Designing a minibinder against Cu-Zn superoxide dismutase

The target is Cu-Zn superoxide dismutase: MTSVAFTRTALGAALLVTMLAGSGTVAPARAADDAVTTEFQSTAGKTIGKATLKQLPTGLLIDIAIAPGSLTPGKHGLHLHAVGDCSDAADAFKKAGGHADHSGREHGLANPKGPHMGDLPNLVVAADGSAGAEFLTSLIALRGAHGLIGETGGSIIIHAGPDDHMSQPIGGAGGRVACAVVK

The starting binder is: GLYEQYRQIAAKTGPTADEAVYLDEMEAYLILINYYRKKGDDDPEYLKKLERQFYKYVEEFKKKFR

Modelled complex:
Amino acid sequence: MTSVAFTRTALGAALLVTMLAGSGTVAPARAADDAVTTEFQSTAGKTIGKATLKQLPTGLLIDIAIAPGSLTPGKHGLHLHAVGDCSDAADAFKKAGGHADHSGREHGLANPKGPHMGDLPNLVVAADGSAGAEFLTSLIALRGAHGLIGETGGSIIIHAGPDDHMSQPIGGAGGRVACAVVK
Amino acid sequence: GLYEQYRQIAAKTGPTADEAVYLDEMEAYLILINYYRKKGDDDPEYLKKLERQFYKYVEEFKKKFR
Repeated sequence: MTSVAFTRTALGAALLVTMLAGSGTVAPARAADDAVTTEFQSTAGKTIGKATLKQLPTGLLIDIAIAPGSLTPGKHGLHLHAVGDCSDAADAFKKAGGHADHSGREHGLANPKGPHMGDLPNLVVAADGSAGAEFLTSLIALRGAHGLIGETGGSIIIHAGPDDHMSQPIGGAGGRVACAVVK
Repeated sequence: GLYEQYRQIAAKTGPTADEAVYLDEMEAYLILINYYRKKGDDDPEYLKKLERQFYKYVEEFKKKFR
């Protein structure tokens, strides 16, 4: 009579390799592709850099690049503003309006009564006057109710000096030195 | 109103560079407030919040520069 040898090479727990196969889906996320590219103008009316704003599922991603020789080295206050108008470079970019905010809170990432929805960390400018940085914010979306691109558009403002993330109205960051329209 | 309060503060002679920055930021808010006041209806809660923020900046200016 035939005997049966049992080999126990079991374990292939094949191990859930099936989890890798699940990646074959093709359903791209549509809303995640919403993005805007814009340029920074200095108070002299010179293009000095660019920003790309991209709506992600986890927040608004803002990529900023500033050309060498453009800004003084060190930290610069950086805020999203409520009006998409950078046409008054010679008059402190006042047409960009105040910070983008519908919360009614105060300015400041470190302020217990803050932040504004448009508050961001400082932009760090290198010794050669350039910068390259990404910021992720969950405080404001690109579009929609209370989004950055509202009825009046939106903008990004760079200030002359550092934002202390507490002092009103702008963290002691000084004058507006660059503006980018977001629409 | 808000424009009158701004004008009274701004009428003081010889603002320092720091005072000038504050006044510019306050004026930037007035531009936005005036836009929504002229428009007159879309989001009355937003306009109220802008006006409250402006009054807070008036008070902060007085504390800092008086």

Every structure and outcome here comes from computational prediction, and none has been measured in an experiment.

Problem. The first candidate puts histidine in place of the binder's Ala28, histidine in place of Lys39 and leucine in place of Glu60. On the target, Ala28 rests against Lys94 and Gly97, Lys39 forms a salt bridge with Glu151, and Glu60 touches Gln168. Would this variant lose grip?

Solution. Yes, its predicted grip loosens sharply, leaving no reliable bound arrangement. A ring may not fit where alanine's methyl group sits, though the other edits could share the blame. The starting design remains the current lead.

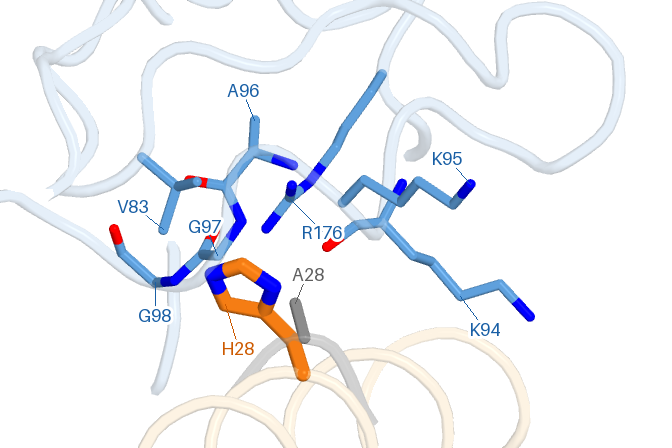
Histidine in place of Ala28, overlaid on the earlier pose near the target's Lys94 and Gly97, with the old side chain gray, the new one orange and target residues blue. Only one of the repeated predictions is pictured each time, with dashes for its possible hydrogen bonds; the text goes by what most predictions agree on, which may be fewer bonds.

Problem. Take glutamine in place of Glu25 and threonine in place of Tyr46. Glu25 lies against the target's Pro169 and Ile170 and pairs with its Arg176, while Tyr46 leans on its His102. Would you expect these edits to destabilise the complex?

Solution. Yes, it is likely destabilised severely, and the binder cannot be placed with confidence. Glutamine keeps glutamate's shape without its charge, and threonine lacks tyrosine's broad ring, so either loss could matter.

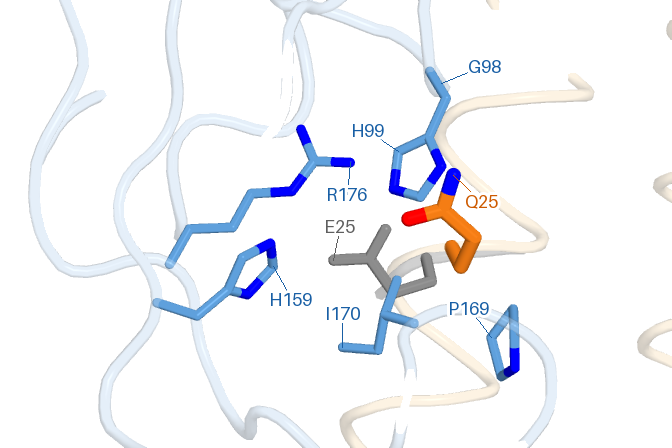
Glutamine in place of Glu25, overlaid on the earlier pose near the target's Pro169, Ile170 and Arg176.

Problem. Consider phenylalanine in place of Tyr22 and methionine in place of Lys49. Tyr22 touches the target's Gln168 and Pro169, hydrogen bonding to the backbone of Gln168. Lys49 bonds to the backbone of the target's His102 and lies along Ser103 and Gly104. Is binding preserved?

Solution. Predicted binding is preserved and improved. Phe22 keeps the contact with Pro169, and Met49 rests on His102 and Gly104. Both hydrogen bonds are gone, which suggests that nonpolar contact serves well enough here, although neither edit can be credited alone. This candidate becomes the current lead.

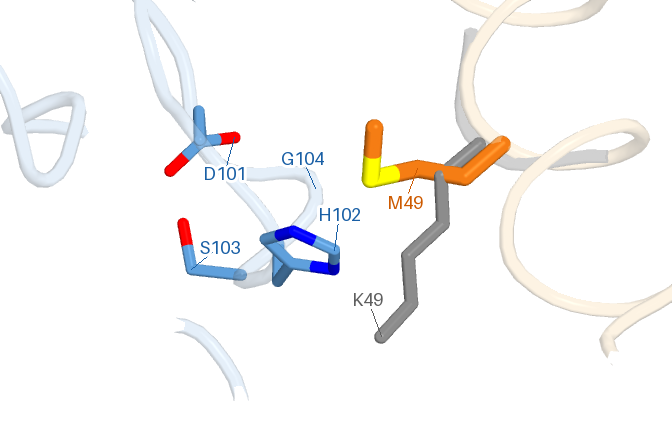
Methionine in place of Lys49, beside the target's His102, Ser103 and Gly104.

Problem. Now put isoleucine in place of Met49, which touches the target's His102 and Gly104, and aspartate in place of Glu60, which touches its Gln168. Would the binder lose grip?

Solution. No, its modelled grip stays about the same. Ile49 makes the same contacts, while the shorter Asp60 only grazes Gln168. Elsewhere, Leu32 settles against the target's Ala82 and Gln53 gains a hydrogen bond to its His116. Position 49 seems to accept either hydrophobic shape, but the edits are not kept.

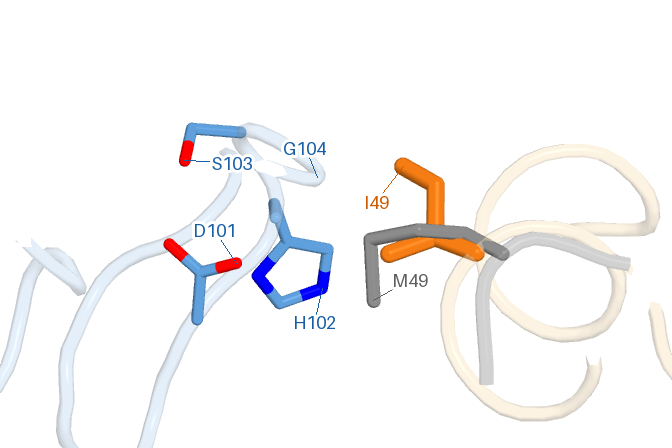
Isoleucine in place of Met49, beside the target's His102 and Gly104.

Problem. This candidate has proline in place of Glu25, the partner of the target's Arg176, and histidine in place of Tyr35, which lies against its Thr152. Would you expect the complex to be destabilised?

Solution. Yes, probably heavily, as no dependable binding position emerges. Proline cannot form the salt bridge and tends to disrupt helices such as this one, the binder's second. The histidine's share cannot be separated out.

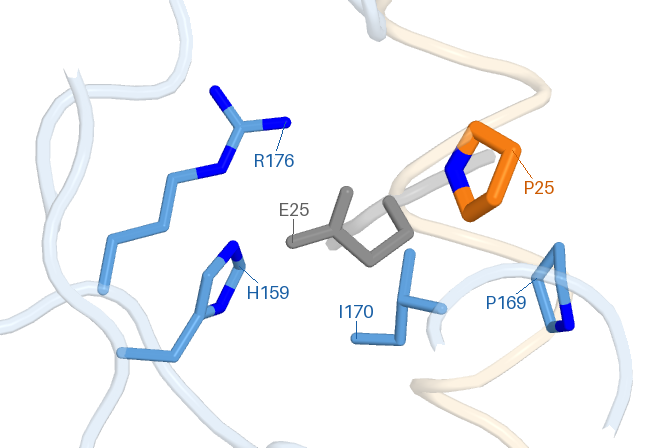
Proline in place of Glu25, near the target's Pro169, Ile170 and Arg176.

Problem. Try tyrosine in place of Glu25, asparagine in place of Tyr35 and serine in place of Lys64. The first two old residues meet the target at Arg176 and Thr152 respectively, while Lys64 has no lasting contact. Is binding preserved?

Solution. No, predicted binding is greatly reduced, and the binder's placement is uncertain. Removing the charge at 25 and the ring at 35 plausibly weakens two separate footholds.

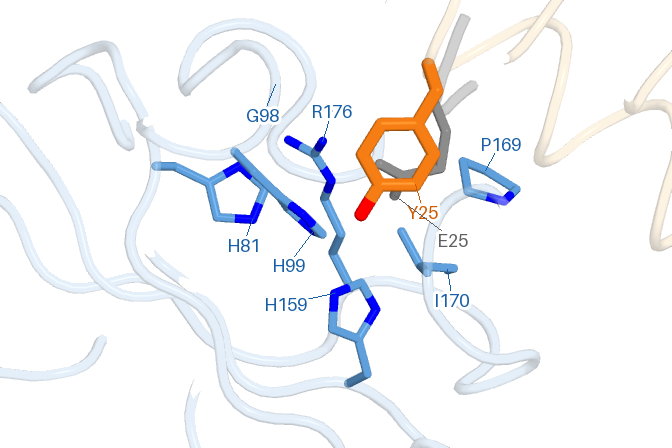
Tyrosine in place of Glu25, overlaid on the earlier pose near the target's His99, Ile170 and Arg176.

Problem. Suppose we have glutamine in place of Glu19, valine in place of Asp41 and glutamine in place of Arg66. None of the old residues touches the target consistently. Would this variant lose grip?

Solution. No, its computed grip is essentially unchanged. The replacements also stay clear of the target, which probably explains why removing three charges matters so little. The current lead stands.

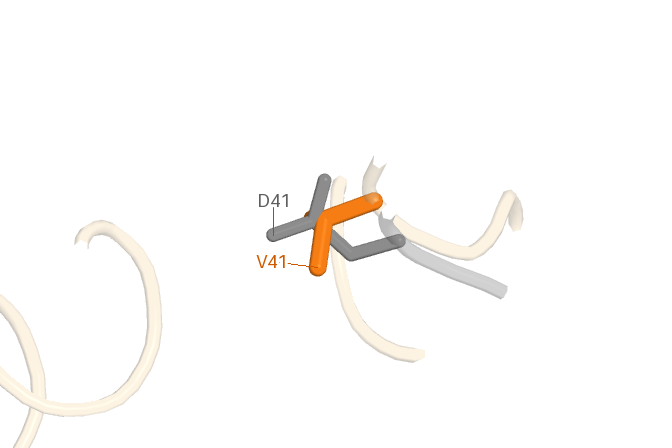
Valine in place of Asp41, with no target residue near enough to be drawn.

Problem. Put tryptophan in place of Glu27 and tryptophan in place of Ala28. Glu27 forms a salt bridge with the target's Lys94, and Ala28 nestles against that lysine and Gly97. Would you expect this to destabilise the complex?

Solution. Yes, the predicted loss is large, with no credible bound structure. A charge pair is removed and two bulky rings are introduced. Together with the earlier histidine, this suggests little room at 28, though neither candidate isolates that position.

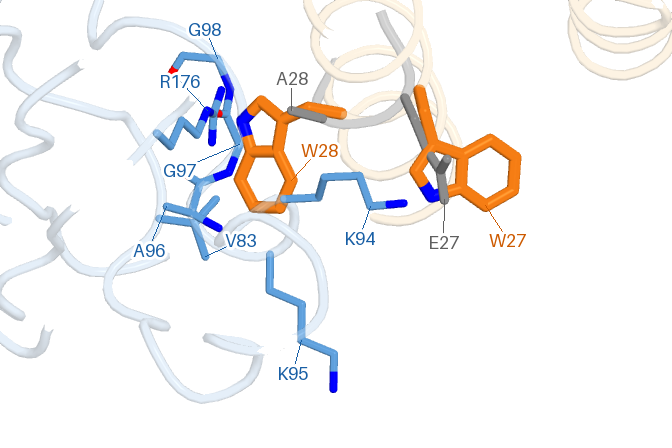
Tryptophan in place of both Glu27 and Ala28, overlaid on the earlier pose near the target's Lys94 and Gly97.

Problem. Consider aspartate in place of Glu25 and isoleucine in place of Gln53. Glu25 touches the target's Pro169, Ile170 and Arg176, while Gln53 only brushes its Gly104, Arg105 and His116. Is binding preserved?

Solution. No, predicted binding is reduced, though less drastically than in the earlier Glu25 variants. Asp25 keeps Ile170 and the Arg176 salt bridge but loses Pro169, and Ile53 makes no lasting contact. The retained charge may soften the loss, while glutamate's extra carbon may be needed for the full fit. The current lead is unchanged.

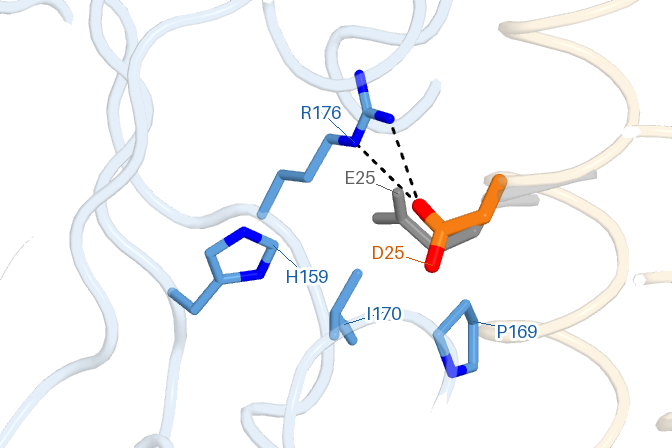
Aspartate in place of Glu25, near the target's Pro169, Ile170 and Arg176.

Problem. Next come tryptophan in place of Glu25, arginine in place of Tyr36 and leucine in place of Gln53. On the target, Glu25 pairs with Arg176, Tyr36 rests on Thr152, and Gln53 skims Gly104, Arg105 and His116. Would the binder lose grip?

Solution. Yes, its predicted grip loosens greatly. Trp25 spreads over the target's Gly98, His99, His116, Pro169 and Ile170, but has no salt bridge. Arg36 hardly reaches the target's Glu151, and Leu53 touches Gly104. The binder's Val21 and Tyr29 lose the target's Gly175 and Gly98 respectively, so the large ring may gain its contacts by displacing its neighbours.

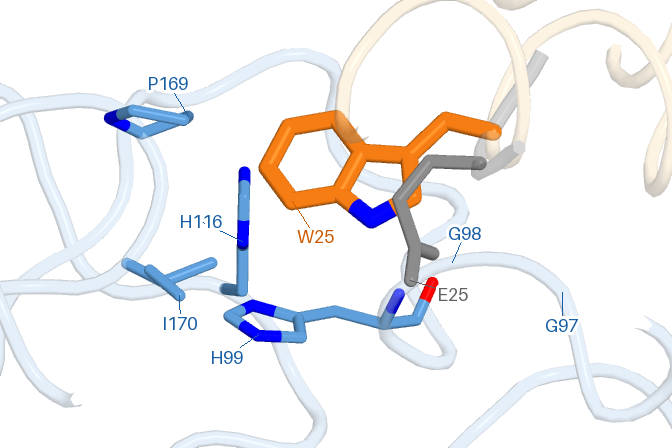
Tryptophan in place of Glu25 near the target's His99, His116 and Pro169, with the old binder overlaid on the new pose.

Problem. Take valine in place of Tyr3, glutamine in place of Leu32 and isoleucine in place of Asp41. Leu32 makes only glancing contact with the target's Ala82, Val83 and Thr152, and the other two make no regular contact. Would you expect the complex to be destabilised?

Solution. No, it is likely stabilised. Gln32 fits against the target's Val83 and Gly97 and hydrogen bonds to the backbone of Gly98. Ile41 reaches the target's Glu151, while Val3 stays off the interface. The binder's Ile31 and Tyr35 pick up the target's Lys95 and Val83 respectively. These gains apparently outweigh Lys39 losing its salt bridge with Glu151, and Arg7 nearing the target's like-charged Lys94. Glutamine's amide suits a loop with available backbone groups, but the credit belongs to the set. This candidate becomes the current lead.

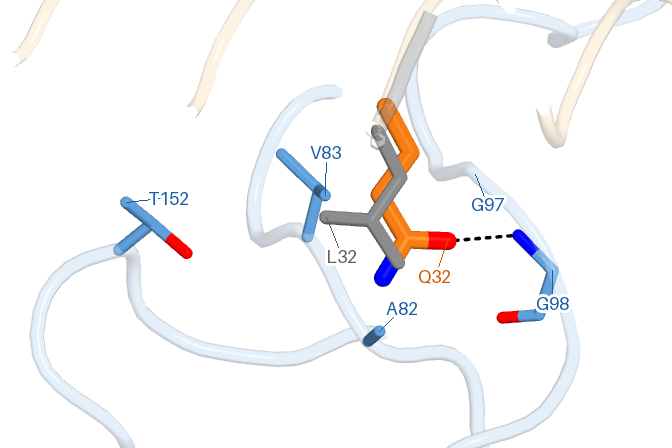
Glutamine in place of Leu32, among the target's Val83, Gly97 and Gly98.

Problem. This candidate has valine in place of Leu47, threonine in place of Gln53 and leucine in place of Glu60. Gln53 lightly touches the target's Arg105 and His116, and the others have no persistent contact in the current lead. Is binding preserved?

Solution. Yes, predicted binding is essentially preserved. Val47 and Thr53 stay off the target, Leu60 meets its Gln168, and Tyr36 loses touch with its Val83. The edited positions appear peripheral, and the edits are not carried forward.

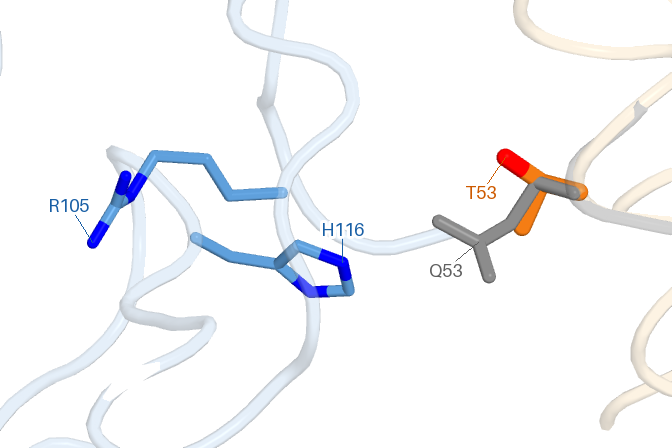
Threonine in place of Gln53, near the target's Arg105 and His116.

Problem. Try isoleucine in place of Glu25, methionine in place of Tyr46 and glutamate in place of Tyr57. On the target, Glu25 pairs with Arg176 and shares Pro169 with Tyr57, while Tyr46 leans on His102. Would this variant lose grip?

Solution. Yes, its computed grip loosens drastically, and no trustworthy pose remains. A salt bridge and two aromatic contacts are given up at once, and any of them could contribute.

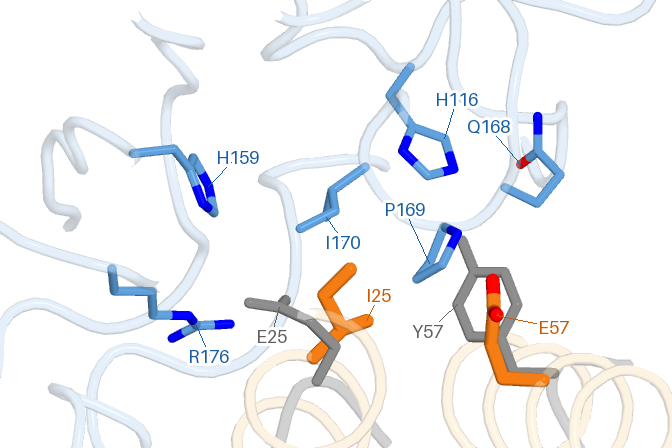
Isoleucine in place of Glu25 and glutamate in place of Tyr57, overlaid on the earlier pose near the target's Pro169 and Arg176.

Problem. Put proline in place of Glu27 and tryptophan in place of Tyr36. Glu27 pairs with the target's Lys94. Tyr36 now touches the target's Val83 and Thr152 and hydrogen bonds to the backbone of its Ala82. Would you expect destabilisation?

Solution. Yes, the complex is predicted to be much less stable. Pro27 touches Lys94 without a salt bridge, and Trp36 keeps only Thr152. The binder's Val21 and Glu25 also lose the target's Gly175 and Pro169 respectively, perhaps because proline distorts the helix.

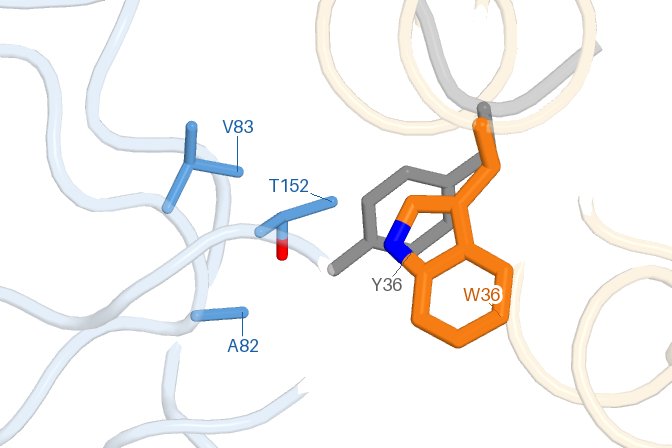
Tryptophan in place of Tyr36, near the target's Ala82, Val83 and Thr152.

Problem. Consider tyrosine in place of Glu25, which pairs with the target's Arg176, and serine in place of Tyr46, which rests on its His102. Is binding preserved?

Solution. No, predicted binding falls steeply. Tyr25 touches the target's Gly98, Pro169 and Ile170 and bonds to the backbone of its His99, but the Arg176 pairing is gone. Ser46 scarcely reaches the target's His102 and His146. The binder also loses Asp24's salt bridge to Lys94, Gln32's contact with Gly97 and Tyr36's with Val83. The new contacts seem a poor exchange for the old fit.

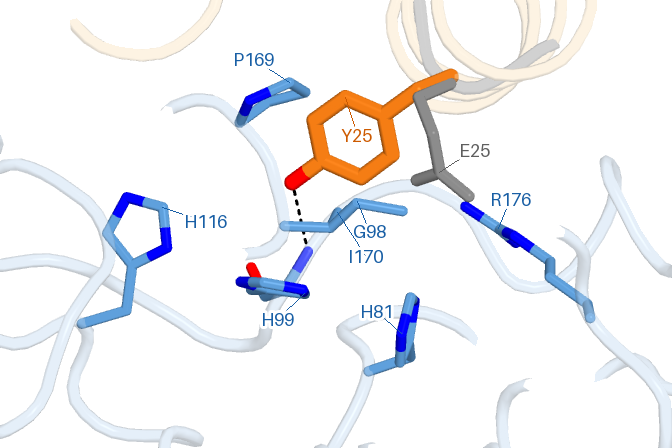
Tyrosine in place of Glu25, near the target's Gly98, His99, Pro169 and Arg176.

The best design overall keeps Val3, Phe22, Gln32, Ile41 and Met49. It is predicted to bind better than the start, through a confidently modelled interface: GLVEQYRQIAAKTGPTADEAVFLDEMEAYLIQINYYRKKGIDDPEYLKMLERQFYKYVEEFKKKFR

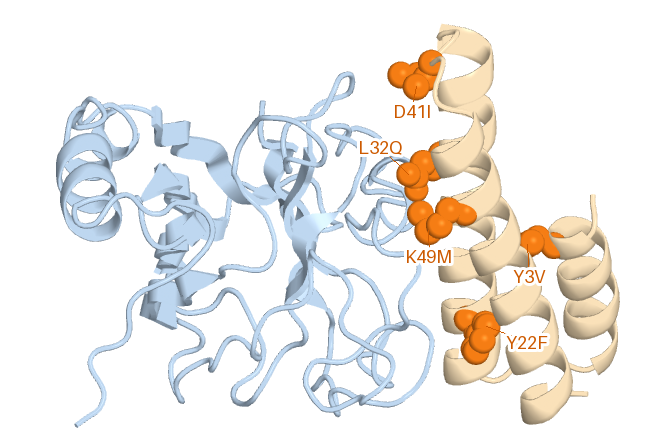
The final complex, with the target pale blue, the binder pale orange and the side chains that differ from the start as orange spheres.

The predictions favor an interface carried by the binder's second helix. They favor glutamate at 25, long enough to lie on the target's Pro169 and Ile170 and charged to pair with its Arg176. Every candidate that replaces it fares worse, though always with other edits present. They also favor acids at 24 and 27 flanking the target's Lys94, a small residue at 28, and glutamine at 32 and tyrosine at 36 to hydrogen bond with target backbone.

Around this core, the favored design sets Val21 against the target's Gly174 and Gly175, aromatic rings at 22 and 57 against Pro169, Tyr29 against Gly98, Tyr35 against Val83 and Thr152, and Tyr46 against His102. A hydrophobic residue at 49 covers the target's Gly104, and Lys56 pairs with its Glu106, while 53 and 60 look tolerant. The predictions argue against proline in the second helix, bulky rings at 25 or 28, and trading the salt bridges to Arg176 and Lys94 for more contact area.